A nanobody against Streptococcus dipicolinate synthase, mutation by mutation

The target is dipicolinate synthase from Streptococcus, possibly one domain of it, numbered sequentially along the chain shown: MYQVVKMQAEFEPWWFFEDWQKNITESADFIQFDEALVCFKEEWQRLYQKLPCYQSRQTLLAAFWSSKEQYWCEECADYLQNYHSLLLLEDWEIVSQKHYIACFEQQKGLVSFSG
The starting binder is a nanobody, numbered the same way: QVQLVESGGGLVQAGASLRLSCAASGSLSSIRIISMGWYRQAPGKQRELVAAIGAESGRTNYADSVKGRFTISRDRAKNMVYLQMNSLKPEDTAVYYCNFKYYAGYGLEGSWGQGTQVTVSS

Co-folded model of the target and the binder:
Amino acid sequence: MYQVVKMQAEFEPWWFFEDWQKNITESADFIQFDEALVCFKEEWQRLYQKLPCYQSRQTLLAAFWSSKEQYWCEECADYLQNYHSLLLLEDWEIVSQKHYIACFEQQKGLVSFSG
Amino acid sequence: QVQLVESGGGLVQAGASLRLSCAASGSLSSIRIISMGWYRQAPGKQRELVAAIGAESGRTNYADSVKGRFTISRDRAKNMVYLQMNSLKPEDTAVYYCNFKYYAGYGLEGSWGQGTQVTVSS
Repeated sequence: MYQVVKMQAEFEPWWFFEDWQKNITESADFIQFDEALVCFKEEWQRLYQKLPCYQSRQTLLAAFWSSKEQYWCEECADYLQNYHSLLLLEDWEIVSQKHYIACFEQQKGLVSFSG
Repeated sequence: QVQLVESGGGLVQAGASLRLSCAASGSLSSIRIISMGWYRQAPGKQRELVAAIGAESGRTNYADSVKGRFTISRDRAKNMVYLQMNSLKPEDTAVYYCNFKYYAGYGLEGSWGQGTQVTVSS
């Protein structure tokens, strides 16, 4: 079972913090990997066209953002960055290595050093 | 989970310099650090921001009272944050606290150090 997941948070999708699924905005289930991949590619292109910065990984996890979507955090004394993220998951986990796709390993814009 | 230890405080004369250091330890690979900063609290006063730096952006913010004299910096590889304090004044006398803001699962969290005393005599 495969999931194509969209989420929004003040952090990238690859952290998988406890309760990370509460940040999901949309999800879809697929029995076949190739069906999930078609959906993932379509959503990736839509986000690519809407948002100028991204970090995409061959593990089929991607974060897209705009510096115009920053929100002041008083207790941080800095701005928080909103990320629009896209995930293709296998049983709600990172896909098996056989499903990695090298051409998705790409980025544009300032990316997190610790990510 | 994240432990912070300040060092570098002391007693100095007005006009002198000090460099504060803050070392972070603990579950650092499992958190998304957002910002790091220095706060201070003088006797009988509220804790106030001195300087903050964005962990990834490097954007700095300073209290007006320290602009031009203090510089915040970070060492991302060592998980250190520093405060270079030049041209110290008696008004800078306070306990200085390091603070990290980060995500670790349940929203934005923060950790504080125990503080280091800075005393500036005239």
Every structure here is a computed model, and the effects on binding were predicted by scoring those models, not measured.

The first mutant is A104S/G105S, two neighboring changes in CDR3. Its affinity is predicted to improve over the starting design. Ala104 and Gly105 both sit near the target's Phe17 with only slight contact, and Gly105 also grazes Glu18. Ser104 changes little, but the Ser105 side chain now hydrogen-bonds to the backbone of Glu18 and packs against that residue. The likely reason is that serine brings a polar group that glycine lacks, though the two mutations are not tested apart. Both are carried forward.

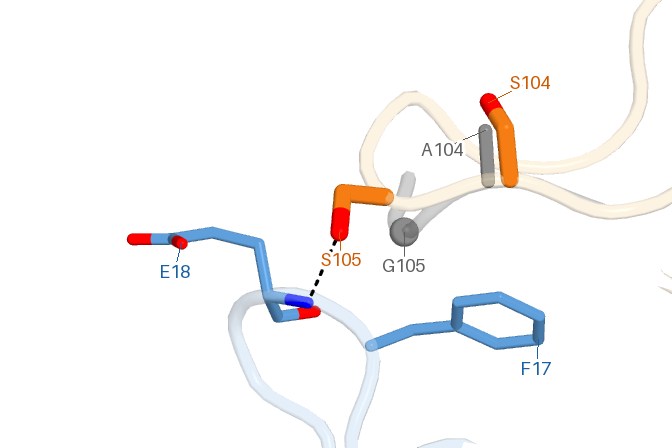
Close-up of A104S/G105S, with the old side chains in gray, the new ones in orange and the target's Phe17 and Glu18 in blue. Only one of the repeated predictions is pictured each time, with dashes for its possible hydrogen bonds; the discussion ignores those that don't recur across predictions.

Next comes S29I, a single mutation in CDR1. The mutant's grip on the target is predicted to loosen by a large margin. Ser29 lies at the edge of the interface, just within reach of the target's Trp15, and Ile29 makes the same marginal contact. The contacts therefore do not explain the result. Ser29 stays in the best design so far.

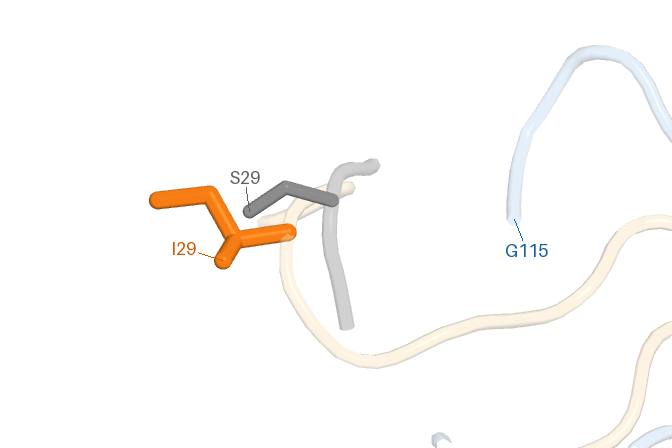
Close-up of S29I, with the target's Gly115 drawn.

G54I/S57W/K101R puts two mutations in CDR2 and one in CDR3. Engagement of the target is predicted to wane severely. In the best design so far, Gly54 lies lightly against the target's Asp78, Ser57 touches Asp78 and Leu110, and Lys101 packs on Glu75 and Cys76. The model cannot place the mutant reliably, so its new contacts are unknown. Isoleucine and tryptophan are much larger than the residues they replace and may simply not fit, but the three mutations cannot be separated. None is kept.

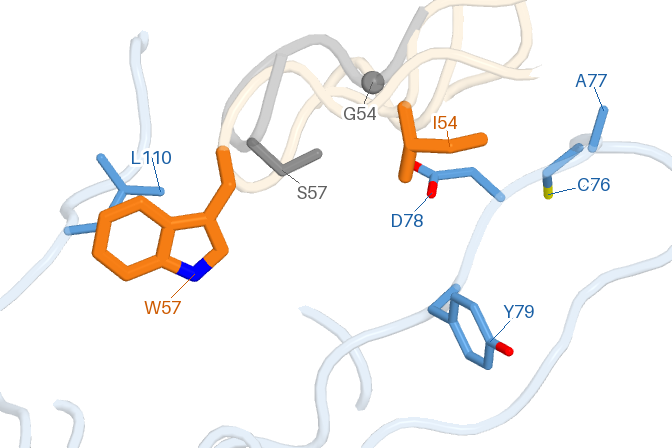
Close-up of G54I/S57W, with the variant laid onto the earlier design's pose and the target's Cys76, Ala77, Asp78, Tyr79 and Leu110 drawn.

With S30E/R32N, both mutations fall in CDR1. Once they are made, the binder is expected to hold the target far more loosely than the best design so far does. Ser30 only grazes the target's Trp15 and Phe17, but Arg32 does a great deal: it forms a salt bridge with Glu12, hydrogen-bonds to Tyr83 and packs over Phe11, Trp15 and Phe17. The mutant has no trustworthy placement. Asparagine has no charge to offer Glu12, which probably matters, although S30E may contribute. The best design so far is unchanged.

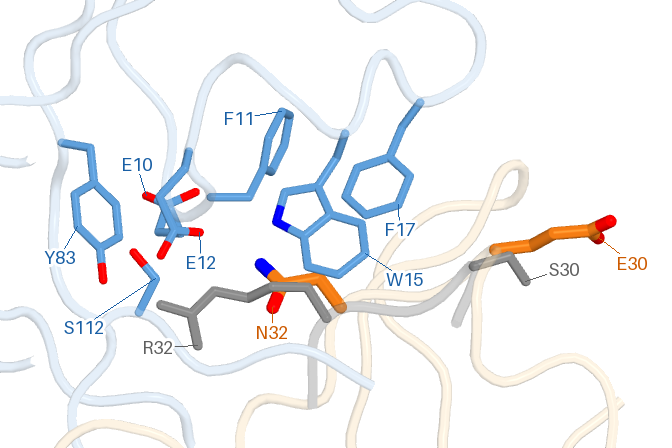
Close-up of S30E/R32N, with target residues including Glu12, Trp15, Phe17 and Tyr83 drawn.

S35G changes one CDR1 residue. Affinity is predicted to diminish greatly against the best design so far. The Ser35 side chain hydrogen-bonds to the backbone of the target's Cys76; Gly35 makes no lasting contact, and the binder's Leu108 also stops packing on Cys76. Glycine has no side chain with which to make that hydrogen bond, which plausibly accounts for much of the loss. Ser35 remains.

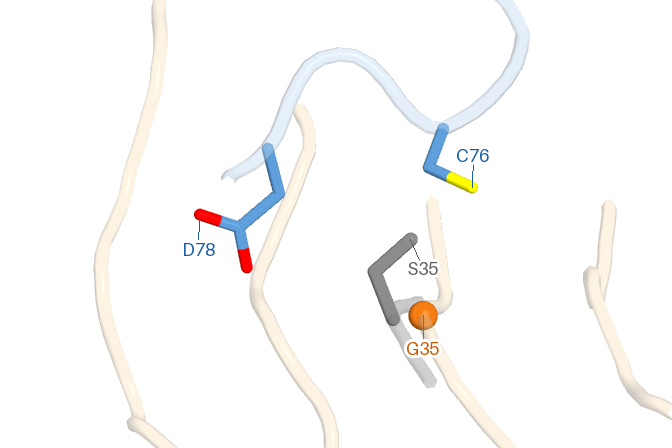
Close-up of S35G, with the target's Cys76 and Asp78 drawn.

Y103L/S104E/S105G rewrites three consecutive CDR3 residues. The mutant's grip is predicted to loosen drastically. Before the change, Tyr103 hydrogen-bonds to the target's Glu10 and packs on Glu10, Phe11 and Phe17, Ser104 brushes Phe17, and Ser105 holds the backbone of Glu18. Afterward the model offers no dependable arrangement. Leucine lacks the aromatic ring that tyrosine lays against two phenylalanines, a possible factor, but the blame cannot be divided among the three. All three mutations are dropped.

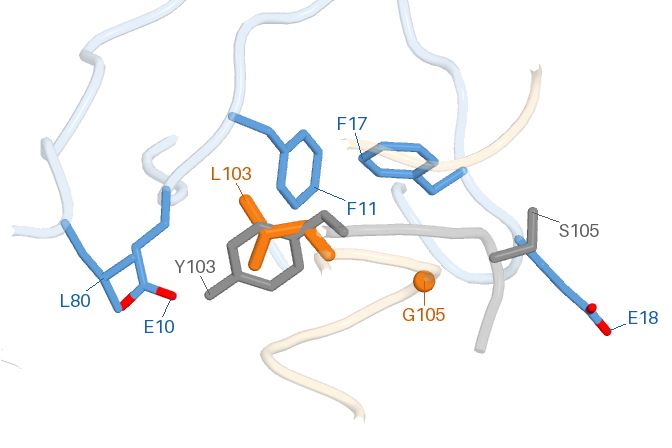
Close-up of Y103L/S105G, with the target's Glu10, Phe11, Phe17, Glu18 and Leu80 drawn.

A52V/K101N/Y103F combines one CDR2 mutation with two in CDR3. Engagement of the target is predicted to intensify. Ala52 merely touches the target's Ala77, whereas Val52 packs on it. Lys101 packs on Glu75 and Cys76; Asn101 keeps the Cys76 contact and its side chain hydrogen-bonds to the backbone of Glu75. Phe103 gives up tyrosine's hydrogen bond to Glu10 but keeps the packing on Glu10, Phe11 and Phe17 and adds Leu80. Leu108 loses its packing on Glu75. The added nonpolar contact may outweigh what is lost, though no single mutation can claim the gain. All three join the best design so far.

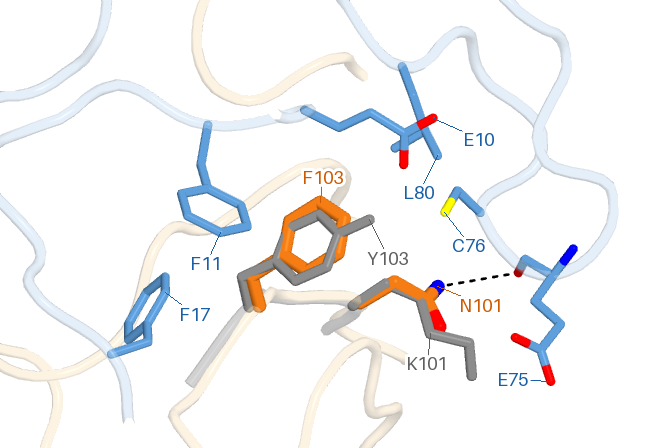
Close-up of K101N/Y103F, with the target's Glu10, Phe11, Phe17, Glu75, Cys76 and Leu80 drawn.

I31Y/R32I/S57G touches CDR1 twice and CDR2 once. Once these mutations are in place, the binder is predicted to grip the target far more loosely than the best design so far. Ile31 and Ser57 make only marginal contacts, with the target's Trp15 and with Asp78 and Leu110 respectively. Arg32 again carries the salt bridge to Glu12, the hydrogen bond to Tyr83 and the packing on Trp15 and Phe17. The mutant's pose is too uncertain to read. Isoleucine, like asparagine earlier, cannot supply arginine's positive charge, a likely but unisolated cause. The mutant is set aside.

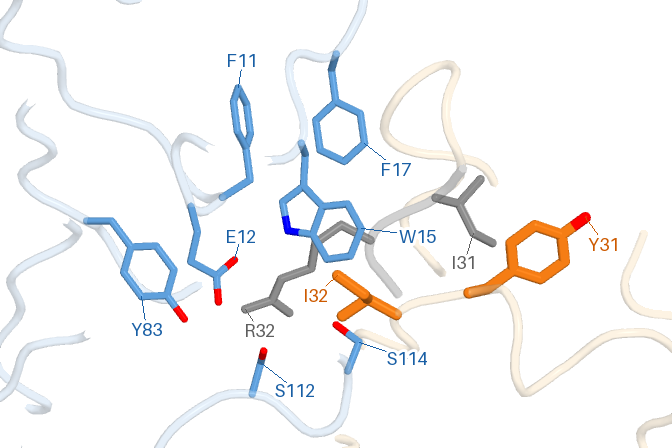
Close-up of I31Y/R32I, with target residues including Glu12, Trp15, Phe17 and Tyr83 drawn.

G54Y/S57E/S104D spans CDR2 and CDR3. Affinity is predicted to diminish heavily relative to the best design so far. All three original residues touch the target only lightly: Gly54 at Asp78, Ser57 at Asp78 and Leu110, Ser104 at Phe17. No reliable pose emerges for the mutant. Tyrosine is far bulkier than glycine, so crowding at position 54 may be involved, but the mutations were made together. Nothing carries over.

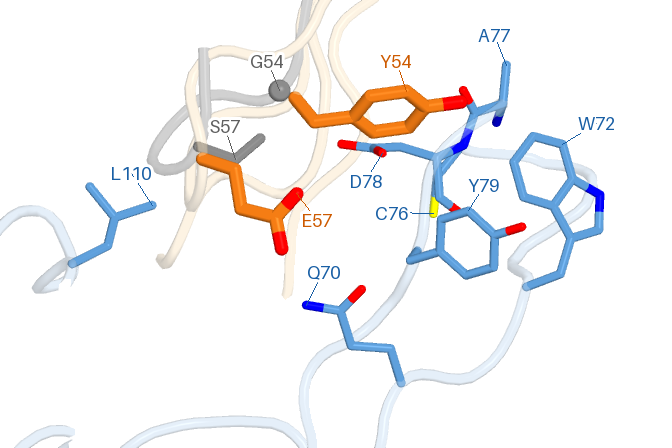
Close-up of G54Y/S57E, with the variant laid onto the earlier design's pose and target residues including Ala77, Asp78 and Leu110 drawn.

S29F/G54D/S104V changes one residue in each CDR. The mutant's grip is predicted to loosen by a wide margin. Ser29, Gly54 and Ser104 have only faint contacts, with the target's Trp15, Asp78 and Phe17 in turn, and the mutant's own contacts cannot be modeled with confidence. Asp54 would put a negative charge beside the negative Asp78, which may hurt, but the other two mutations could matter as well. The best design so far stands.

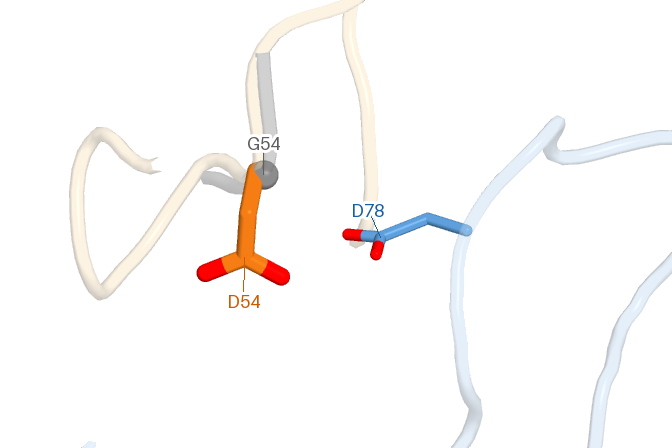
Close-up of G54D, with the variant laid onto the earlier design's pose and the target's Asp78 drawn.

S35G returns, now on the improved background. Engagement of the target is again predicted to wane sharply. Ser35 packs on the target's Cys76 and its side chain hydrogen-bonds to that residue's backbone; with Gly35, the model finds no reliable pose. The same loss of a polar side chain probably applies, and the three mutations gained since the earlier test do not compensate for it. Ser35 stays.

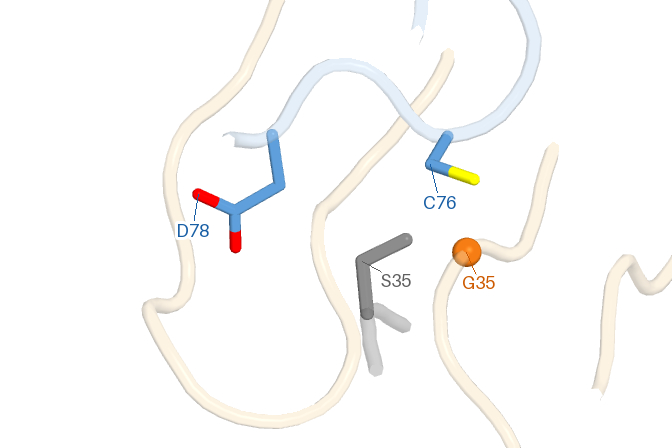
Close-up of S35G on the later background, with the target's Cys76 and Asp78 drawn.

E56F is a single CDR2 mutation. Once it is made, the binder is predicted to hold the target about as tightly as the best design so far does. Glu56 packs on the target's Ser112 and Phe113 and its side chain hydrogen-bonds to the backbone of Phe113. Phe56 instead packs on Trp65, Leu110, Val111 and Ser112. A broad nonpolar contact seems to stand in for the lost hydrogen bond. With no predicted gain, Glu56 is retained.

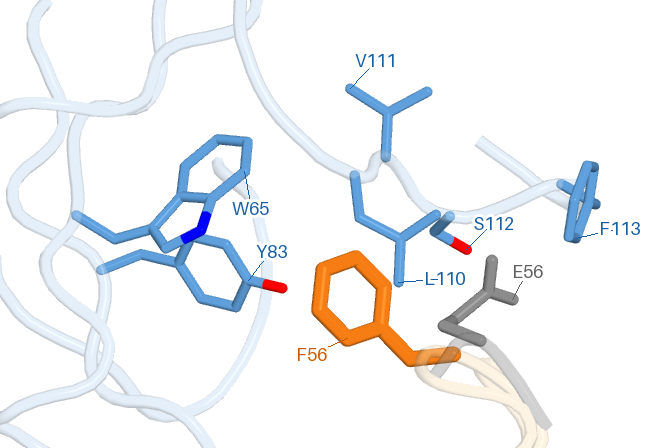
Close-up of E56F, with target residues including Trp65, Leu110, Val111, Ser112 and Phe113 drawn.

S30I is a single CDR1 mutation. Affinity is predicted to hold level with the best design so far. Ser30 just reaches the target's Phe17, and Ile30 makes similarly slight contact with Trp15 and Phe17. A residue this peripheral probably has little influence either way. The mutation is not adopted.

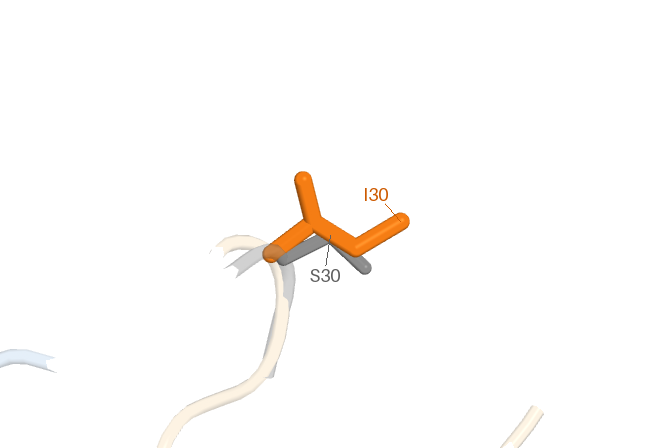
Close-up of S30I, where no target residue is close enough to be drawn.

S35W/E56V pairs a CDR1 mutation with one in CDR2. The mutant's grip is predicted to loosen greatly, and the binder settles in a different pose. Trp35 leaves Cys76, packing on the target's Phe11, Trp15 and Phe17 and hydrogen-bonding to Glu12, while Val56 packs on Cys76, Asp78 and Leu80 rather than on Ser112 and Phe113. Tryptophan is probably too large for the place serine occupies, though E56V may also help shift the pose. Neither mutation is kept.

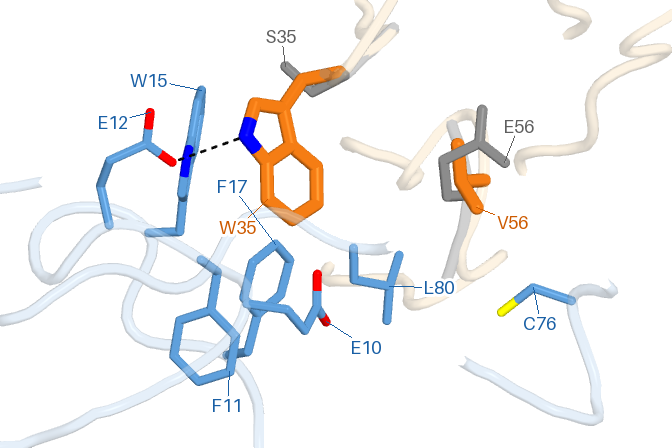
Close-up of S35W/E56V, with the old binder laid onto the new pose and target residues including Phe11, Trp15, Phe17, Cys76 and Leu80 drawn.

E56D changes the same CDR2 position alone. Engagement of the target is predicted to intensify. Asp56 still packs on the target's Ser112, and its side chain still hydrogen-bonds to the backbone of Phe113, though it no longer packs on Phe113. Nearby, Arg32 now packs on Ser112, while Ile33 packs on Phe113 and hydrogen-bonds to Ser114 through its own backbone. Leu49 loses its contact with Ala77. Aspartate keeps the acidic group on a shorter side chain, which may let the neighbors settle closer. E56D is carried forward.

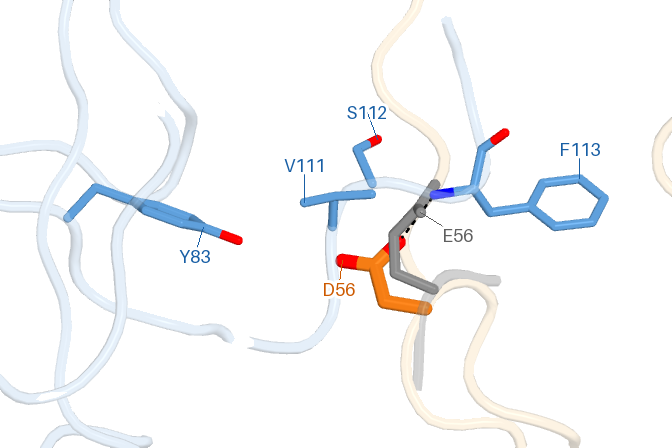
Close-up of E56D, with the target's Tyr83, Val111, Ser112 and Phe113 drawn.

A55R/L108Q joins a CDR2 mutation to one in CDR3. Once both are made, the binder is predicted to grip the target much more loosely than the best design so far. Ala55 packs on the target's Phe113 and Leu108 on Cys76. In the mutant the pose shifts: Arg55 finds no steady partner, Gln108 lands on Asp29, and Arg32 and Ile33 lose packing on Phe17, Ser112 and Phe113. Both mutations replace nonpolar side chains with polar ones, a poor match for those contacts, but their effects cannot be told apart. Ala55 and Leu108 remain.

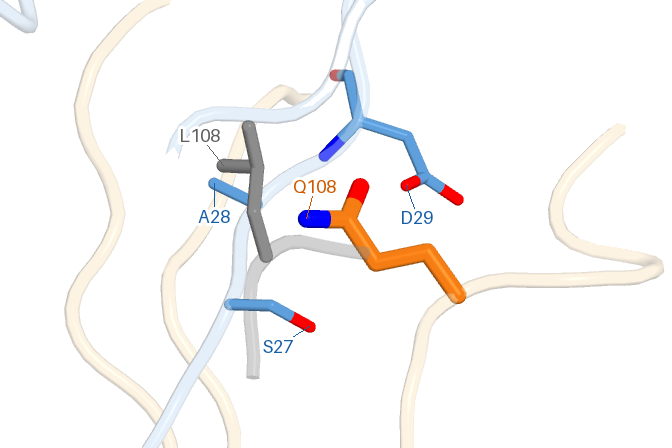
Close-up of L108Q, with the old binder laid onto the new pose and the target's Ser27, Ala28 and Asp29 drawn.

S29Y revisits the CDR1 edge. Affinity is predicted to be retained from the best design so far. Like Ser29, Tyr29 only skims the target's Trp15, which fits a neutral result. It does not explain why S29I fared so badly on an earlier background. Ser29 is kept.

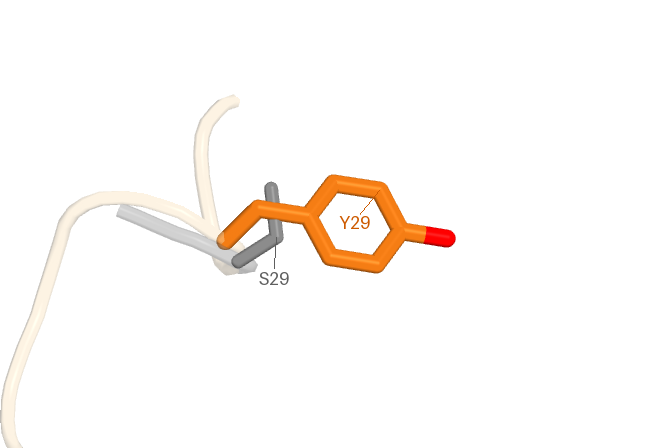
Close-up of S29Y, where no target residue is close enough to be drawn.

I34Y/R59T alters CDR1 and CDR2. The mutant's grip is predicted to loosen greatly. Ile34 packs on the target's Cys76 and Leu80, and Arg59 forms a salt bridge with Asp78. With both changed, the pose shifts: Tyr34 packs on Phe30 and Cys39 and hydrogen-bonds to Glu42, Thr59 barely meets Ile31 and Gln32, and Ser35 loses its hydrogen bond to Cys76. Threonine cannot replace arginine's charge opposite Asp78, a probable contributor alongside I34Y. Both original residues stay.

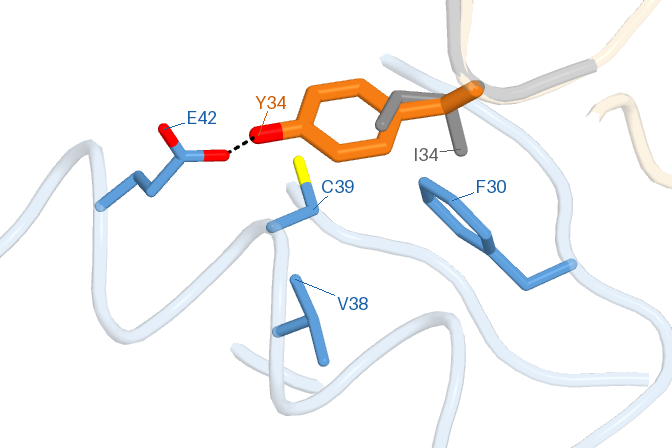
Close-up of I34Y, with the old binder laid onto the new pose and the target's Phe30, Val38, Cys39 and Glu42 drawn.

G54N tests the CDR2 glycine by itself. Engagement of the target is predicted to wane drastically. Gly54 touches the target's Asp78 only lightly, but Asn54 appears in a different pose, packed on Glu35. Even this moderate side chain may be too large where glycine sits. Gly54 remains.

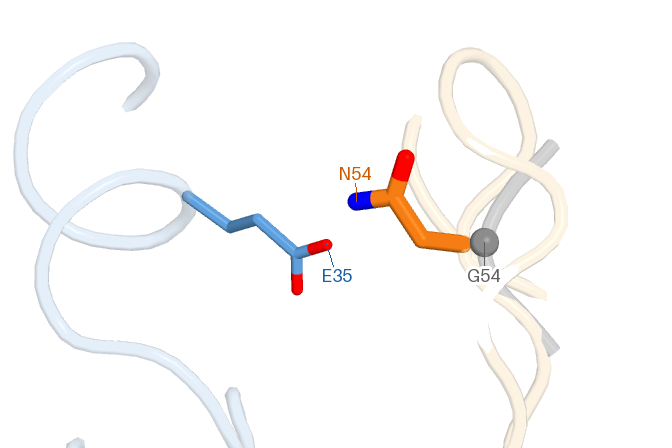
Close-up of G54N, with the old binder laid onto the new pose and the target's Glu35 drawn.

The best design overall is therefore the E56D mutant, which carries A52V, E56D, K101N, Y103F, A104S and G105S. It is predicted to bind far better than the starting design, and its modeled interface is confident.
The final sequence is: QVQLVESGGGLVQAGASLRLSCAASGSLSSIRIISMGWYRQAPGKQRELVAVIGADSGRTNYADSVKGRFTISRDRAKNMVYLQMNSLKPEDTAVYYCNFNYFSSYGLEGSWGQGTQVTVSS

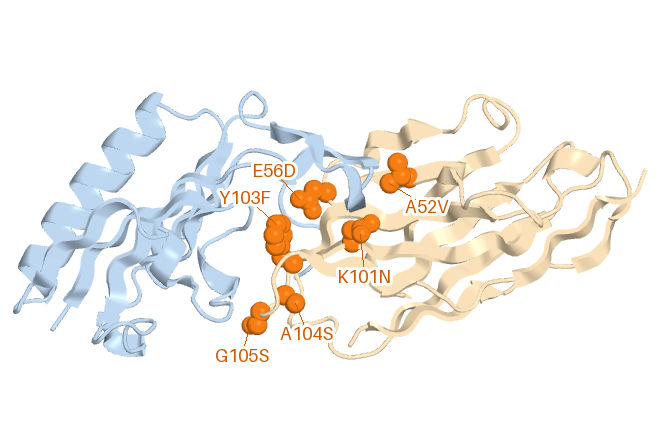
The whole final complex, with the target in pale blue, the binder in pale orange and the side chains that differ from the start shown as orange spheres.

Taken together, the predictions favor a binder that meets this target with a few well-placed polar groups set among nonpolar contacts. At position 32 they favor arginine, whose positive charge faces the target's Glu12 while its side chain packs on Trp15 and Phe17; both mutants without it fare badly, though always with other changes present. Arg59 plays a similar part opposite Asp78, again with only combined evidence. Position 35 is clearer: serine, small and able to hydrogen-bond to the backbone of Cys76, is strongly favored, since glycine alone fails twice and tryptophan fails in company.

Position 54 wants glycine. Asparagine alone is predicted to be very costly, and isoleucine, tyrosine and aspartate all appear in failing combinations. At position 56 a short acidic side chain does best, holding the backbone of Phe113, while phenylalanine is merely tolerated. Position 103 suits an aromatic ring against Phe11 and Phe17, and positions 34, 52, 55 and 108 appear to suit nonpolar side chains of modest size near Cys76, Leu80, Ala77 and Phe113. Asn101 and Ser105 add hydrogen bonds to the backbones of Glu75 and Glu18, but each arrived with other mutations, so its own share is unknown.

The things to avoid, as far as the predictions go, are bulk at positions 35 and 54, loss of the arginine charges facing Glu12 and Asp78, and polar replacements at the nonpolar contacts. The edge of CDR1 is less predictable: Ile30 and Tyr29 are tolerated, yet Ile29 is not, and the contacts do not say why.